Fitting a minibinder to a limonene-1,2-epoxide hydrolase domain protein

A patch of oily and aromatic side chains bordered by polar groups poses a double problem. A binder must shield the greasy surface from water, yet leave no buried polar group without a hydrogen-bond partner. Here the patch belongs to a limonene-1,2-epoxide hydrolase domain-containing protein from Actinomycetes, and the binder is a helical chain of 84 residues. Every structure and binding effect described here is a computed prediction, not a measurement.

Target sequence: MSHITIVENFFKRWSVSYDELTASFTDTFTAETPWLAAPVVPETHGPAEAIALLEQFRAGYNLATIQVHIKRIGQTGDVVWTERVDDVKDADGNLVVSIPVAGVLTLNDDGKITSYRDYCDLQELQAKAAA

Starting binder: YNRKAVLAMILILQVNRLKNRFLRGVARGEEPEAAGADPLEAEMVFIERMRRYAREKVEDEEERRMLLQILDVMERQNREARAQ

The predicted pose of the binder on its target:
């Protein structure tokens, strides 16, 4: 199965449930949002931390799923590049926020994700929070 | 947009990044308050530091309440992890 297909299938799971997303990751997986601050330090290390962060979303404000709309996807070596719109939804299916995201995922030869980096416009996101 | 939910999402990402920066500093010997602590103990030191920050430095009542709620969830997760 191609890296592009693996990433497309991975993002489909986000629209169903967070619970099994971590099976796609290596034990050394990292996720980060480099646009928040420098120096860059990941928000999660390993699958267990990724689950904990997603549970914080759910427990706090019922942010239950993310419907990912991939606009463009490509591959360079073991890296998959995506241009997306991520629709964050509550458990009732109500749209909470729609976020344009550029994201980069690195996969190993076994098709597991080793790193995941998302970029978005923080100023735009903060403006949405103030409206 | 649900303003509170967007603020919460931003805060959760920022708090987890700060936690991991703190834990990295502990591993490097740069955090005397958590010297000798295992990662779960060090995380509790971080949570209490952030609670003090929320109570003493965060002036907006809504933002302060939201941060304290996030920290409460993190503490629950910490206690569950320790019990396993």
């Amino acid at each position: 199965m191609s890296h592009i297909t693996i990433v497309e299938n991975f993002f489909k799971r986000w629209s169903v449930s967070y619970d099994e997303l971590t099976a796609s990751f290596t034990d050394t997986f990292t996720a980060e949002t480099p646009w928040l601050a420098a120096p860059v330090v990941p928000e999660t290390h390993g699958p267990a931390e990724a689950i904990a962060l997603l549970e914080q979303f759910r427990a706090g404000y019922n942010l239950a799923t993310i419907q990912v709309h991939i606009k463009r996807i490509g591959q360079t070596g073991d890296v998959v590049w995506t241009e997306r719109v991520d629709d964050v939804k509550d458990a009732d299916g109500n749209l909470v926020v729609s976020i344009p995201v550029a994201g980069v995922l690195t996969l190993n030869d076994d098709g597991k994700i080793t790193s995941y980096r998302d970029y978005c416009d923080l100023q735009e996101l903060q403006a949405k929070a103030a409206a | 947009y649900n303003r509170k939910a967007v603020l919460a999402m931003i805060l959760i990402l920022q708090v987890n990044r700060l936690k991991n920066r703190f834990l990295r500093g502990v591993a490097r010997g740069e955090e005397p308050e958590a010297a000798g602590a295992d990662p779960l103990e060090a995380e509790m030191v971080f949570i209490e530091r952030m609670r003090r920050y929320a109570r003493e430095k965060v002036e907006d009542e809504e933002e302060r309440r939201m941060l304290l709620q996030i920290l409460d969830v993190m503490e629950r997760q910490n206690r569950e992890a320790r019990a396993q």

The binder's first helix lies across the target's Phe57, Tyr61, Val97 and Leu125, while its third meets the target helix running from Ala52 to Gly60. Each mutant is compared with the template, meaning the best design so far, which is initially the starting binder. Edits always name binder residues.

Assuming the binder acquires Tyr1Phe, the complex is predicted to be as stable as before. In the binder's opening loop, Tyr1 only grazes the target's Val96, whereas phenylalanine rests on neighboring Val97. The lost hydroxyl seems to contribute little, and the template stays.

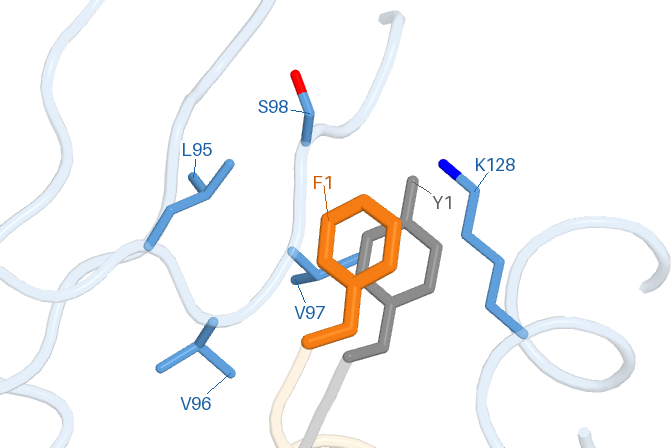
Tyr1Phe near the target's Val96, Val97 and Lys128, with the old side chain gray, the new one orange and target residues blue. The close-ups each come from a single predicted structure, whose polar contacts are dashed; the text goes by what most predictions agree on, which may be fewer bonds.

When Ile12Trp is introduced, the modelled complex is far weaker. Ile12, on the first helix, sits against the target's Gln56 and Phe57. The mutant has no reliable placement, so its contacts cannot be read, but the large indole plausibly does not fit.

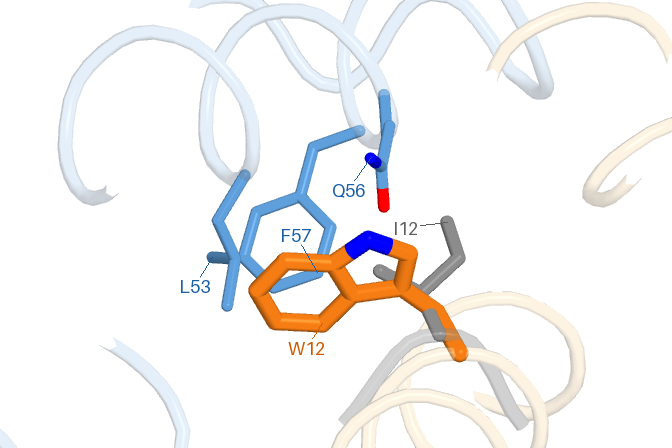
Ile12Trp laid onto the template's pose, beside the target's Leu53, Gln56 and Phe57.

In silico, the Ile12His mutant's affinity falls far below the template's. Histidine keeps isoleucine's neighbors and adds hydrogen bonds to the target's Gln56 and Tyr61, but the binder's Met9, Asn16 and Asn20 lose contacts. A flat, polar ring may unsettle the helix by more than its new bonds repay.

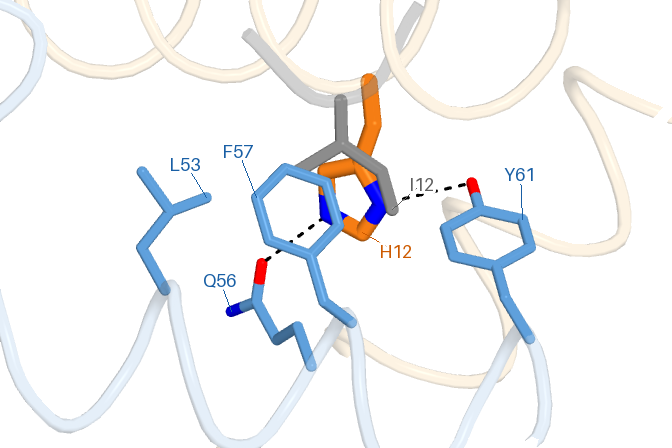
Ile12His with the target's Gln56, Phe57 and Tyr61.

With Asn2Ser, predicted stability is unchanged. Asn2 leans on the target's Val96, while serine pairs with it backbone to backbone. Such a bond needs no particular side chain, which may be why the swap matters little.

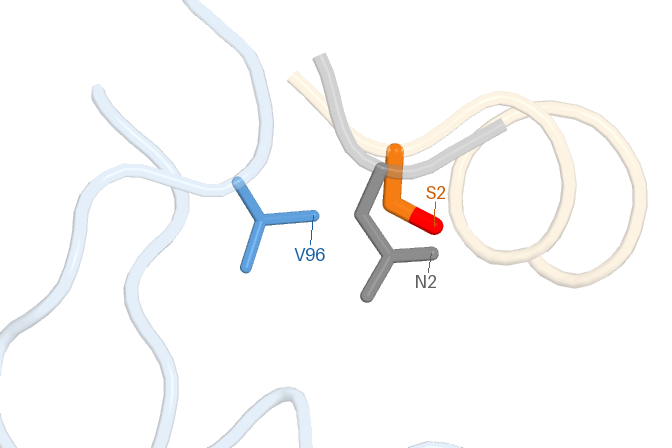
Asn2Ser beside the target's Val96.

When Asn20Asp + Gln69Arg is introduced, the computed complex is weaker. The binder's Asn20 hydrogen-bonds to the backbone of the target's Pro42 and Glu43 and touches His45; aspartate keeps only the bond to Glu43. On the third helix, Gln69 brushes the target's Tyr61, and arginine merely brushes Ala59 and Gly60. A negative charge near the target's Glu43 could be costly, but neither edit is tested alone.

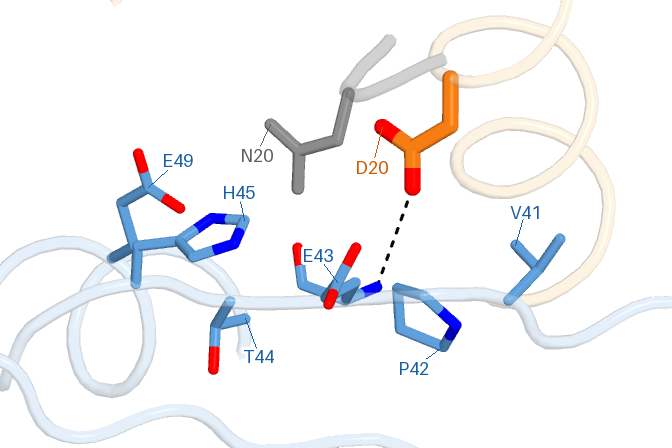
Asn20Asp with the target's Pro42, Glu43 and His45.

The Met9Val mutant's predicted affinity declines relative to the template. From the first helix, methionine reaches the target's Phe57, Ile99 and Leu125, whereas valine hardly meets Phe57 and Leu63. The short side chain probably leaves this hydrophobic hollow underfilled.

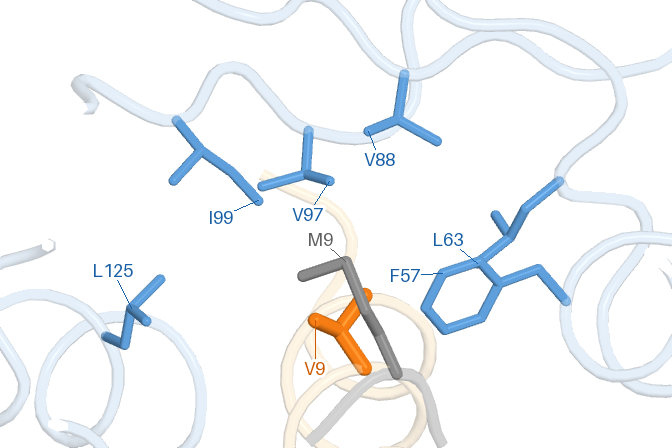
Met9Val among the target's Phe57, Leu63, Ile99 and Leu125.

Assuming the binder acquires Tyr1Trp, the complex should be about as stable as before in the model. Tryptophan spreads over the target's Val96, Val97 and Lys128, well beyond tyrosine's reach. Extra contact at a presumably mobile chain end seems to buy little.

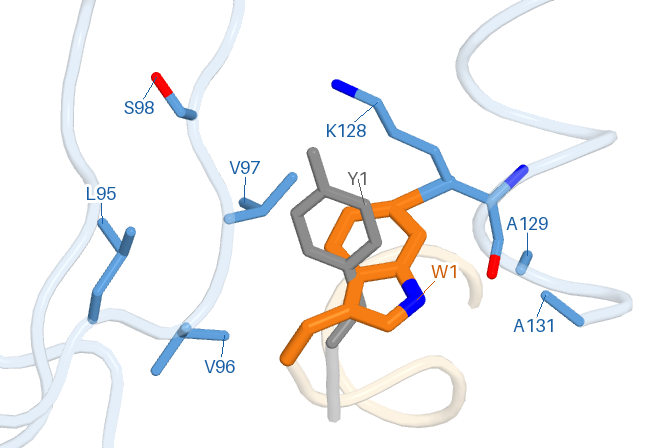
Tyr1Trp near the target's Val96, Val97 and Lys128.

When Ala8Val is introduced, the predicted complex is weaker. Both side chains press from the first helix onto the target's Tyr61, but with valine the binder's Met66 loses its own hold on that ring. The added bulk may prop the surfaces apart.

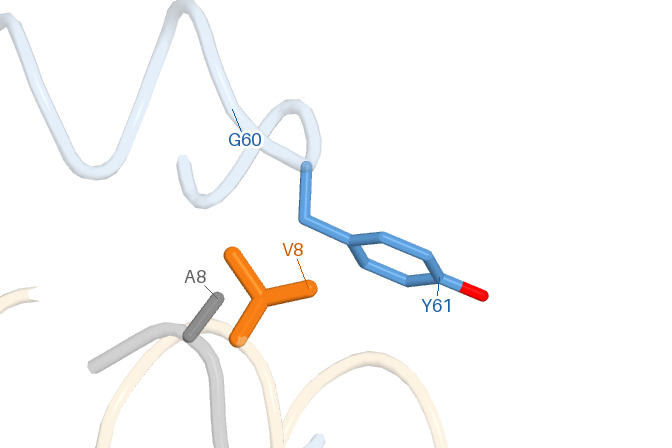
Ala8Val beside the target's Gly60 and Tyr61.

In silico, the Met9Ile mutant's affinity is on par with the template's. Isoleucine gives up the target's Ile99 and Leu125 but lies firmly against Phe57 and Leu63. One carbon larger than valine, it apparently fills enough of the hollow. With no clear gain, Met9 stays.

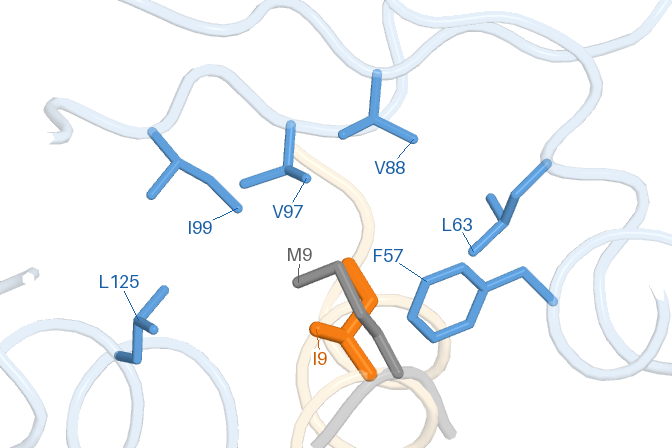
Met9Ile among the target's Phe57, Leu63, Ile99 and Leu125.

Given Ile12Leu, the complex is expected to be much less stable. Leucine still meets the target's Gln56 and Phe57, but the binder's Ile10 loses the target's Leu125, and its Asn16 loses Glu43 and Leu53. Since leucine and isoleucine are isomers, shape is the likely cause: branching farther from the backbone may put bulk where there is no room.

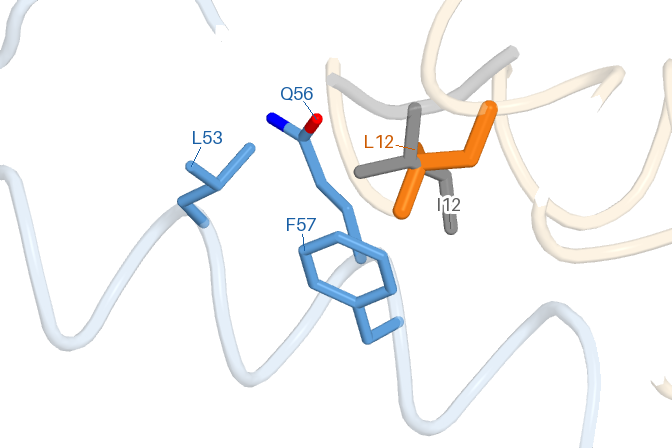
Ile12Leu with the target's Leu53, Gln56 and Phe57.

When Met9Val + Gln77His is introduced, the modelled complex is far weaker, and its arrangement is too uncertain to assign contacts. In the template, the third helix's Gln77 hydrogen-bonds to the target's Gln56 and the backbone of Ala52. Met9Val alone costs less, suggesting that histidine adds harm, perhaps because its ring cannot reproduce those bonds.

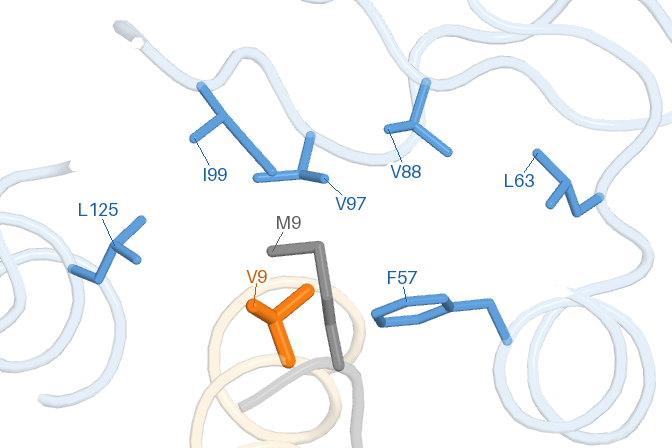
Met9Val, one of the paired edits, with the target's Phe57, Ile99 and Leu125.

The Ala8Gly mutant's computed affinity improves over the template. Alanine's methyl group rests on the target's Tyr61, which glycine scarcely touches. Contacts alone do not explain this, and glycine usually destabilizes a helix, but the valine result also suggests that the ring needs clearance. This mutant becomes the template.

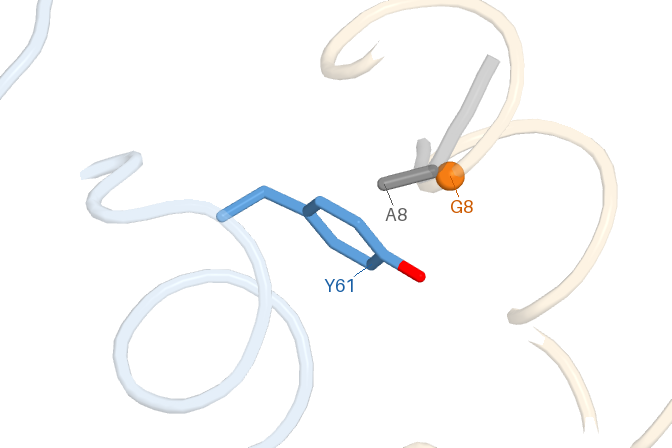
Ala8Gly beside the target's Tyr61.

Assuming the binder acquires Arg21Phe, the complex is predicted to be less stable. Farther along the first helix, Arg21 lies against the target's Val41, while phenylalanine finds no lasting partner. The edit probably trades a useful contact for an oily ring left in water.

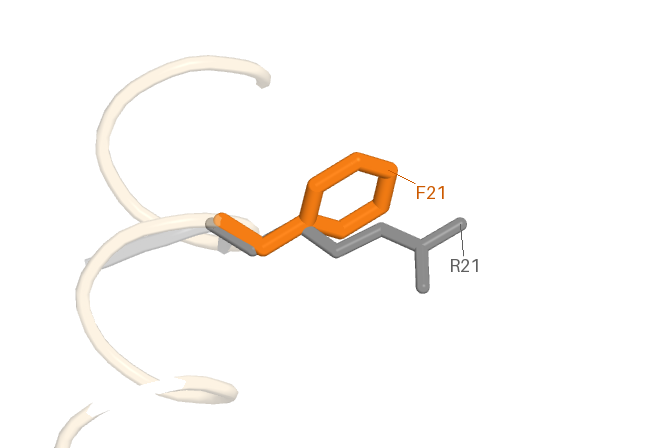
Arg21Phe, with the old binder laid onto the new pose and no target residue near enough to draw.

When Gln69Tyr is introduced, the computed complex is much weaker. The binder's Gln69 has no steady partner in this template, whereas tyrosine lies on the target's Ala59 and Gly60 and hydrogen-bonds to the Ala59 backbone. These added contacts do not explain the loss, though a rigid ring might obstruct the third helix's approach.

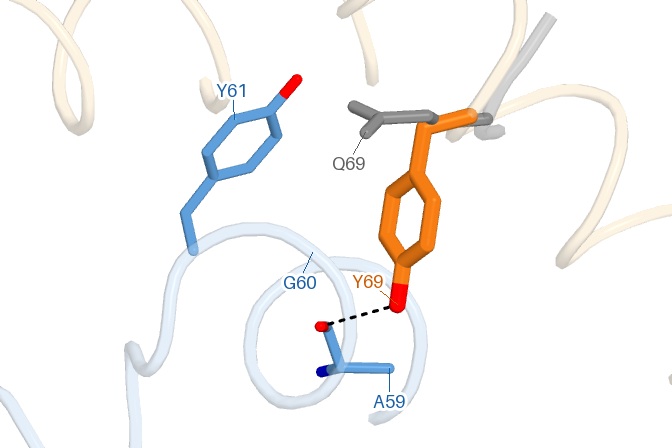
Gln69Tyr near the target's Ala59, Gly60 and Tyr61.

In silico, the Ile12Val mutant's affinity improves over the template. Valine keeps the target's Gln56 and Phe57 and releases Tyr61, which isoleucine touches in this template, while the binder's Arg3 gains a hold on the target's Ala131. Valine branches at the first side-chain carbon, like isoleucine, but is smaller. Together with tryptophan, histidine and leucine, this points to a cramped spot. Val12 joins Gly8 in the template.

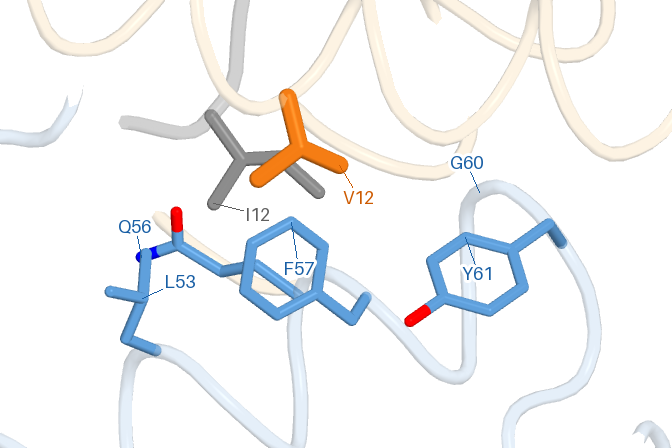
Ile12Val with the target's Gln56, Phe57 and Tyr61.

With Val6Phe, predicted stability drops sharply. Val6, early in the first helix, nestles against the target's Val96, Val97 and Ala129. Phenylalanine leaves Val96 and reaches Leu125 and Gln126, while the binder's Arg3 and Met9 lose the target's Ala131 and Val88, respectively. The ring may act as a wedge.

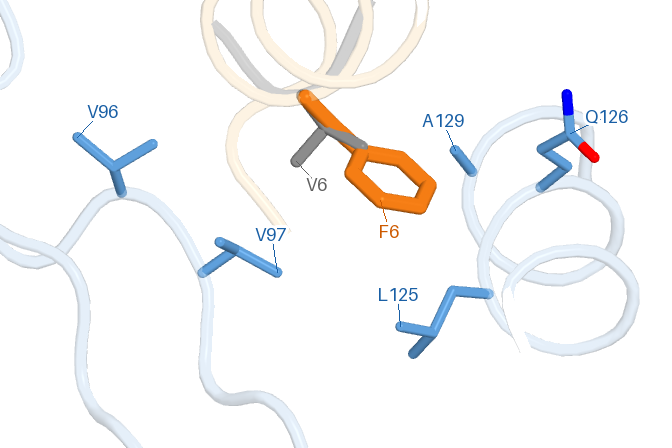
Val6Phe among the target's Val96, Val97, Leu125 and Ala129.

When Ile10Val + Gln69Lys is introduced, the modelled complex is tighter. On the first helix, Val10 keeps isoleucine's contacts with the target's Leu125 and Gln126 and adds Ala129. Lys69, like the glutamine it replaces, only skims the target's Ala59. Closer seating at position 10 is plausible, but the charge could also contribute, and the credit cannot be divided. Both edits are kept.

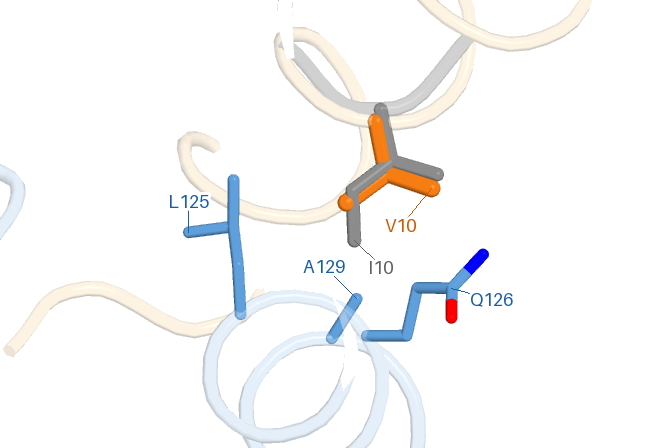
Ile10Val with the target's Leu125, Gln126 and Ala129.

The best design overall carries Ala8Gly + Ile10Val + Ile12Val + Gln69Lys. It is predicted to bind far better than the starting binder, and its interface is modelled with confidence.

Final binder: YNRKAVLGMVLVLQVNRLKNRFLRGVARGEEPEAAGADPLEAEMVFIERMRRYAREKVEDEEERRMLLKILDVMERQNREARAQ

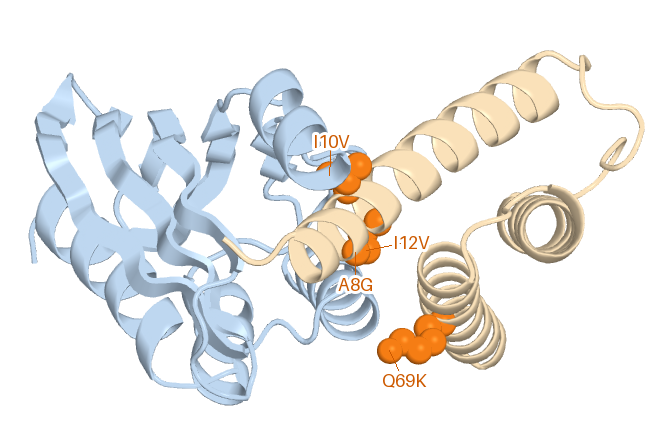
The whole final complex, with the target pale blue, the binder pale orange and side chains that differ from the start as orange spheres.

For this target, the predictions favor a close-lying first helix with compact side chains. They favor valine at binder position 12 against the target's Gln56 and Phe57, valine at 6 against Val97 and Ala129, and glycine at 8 beside Tyr61. Valine at 10, facing the target's Leu125, is supported only together with lysine at 69. Binder position 9 calls for more reach, with methionine or isoleucine filling the hollow by the target's Phe57.

Around this core, the final model retains hydrogen bonds from the binder's Asn16 and Gln77 to the target's Gln56, although Asn16 is never varied. Binder positions 1 and 2 tolerate the substitutions tried. The predictions disfavor rings at binder positions 6, 12, 21 and 69, leucine at 12, valine at 8 or 9, and probably histidine at 77. Throughout, they reward a side chain that fits the available space over one that simply touches more of the target.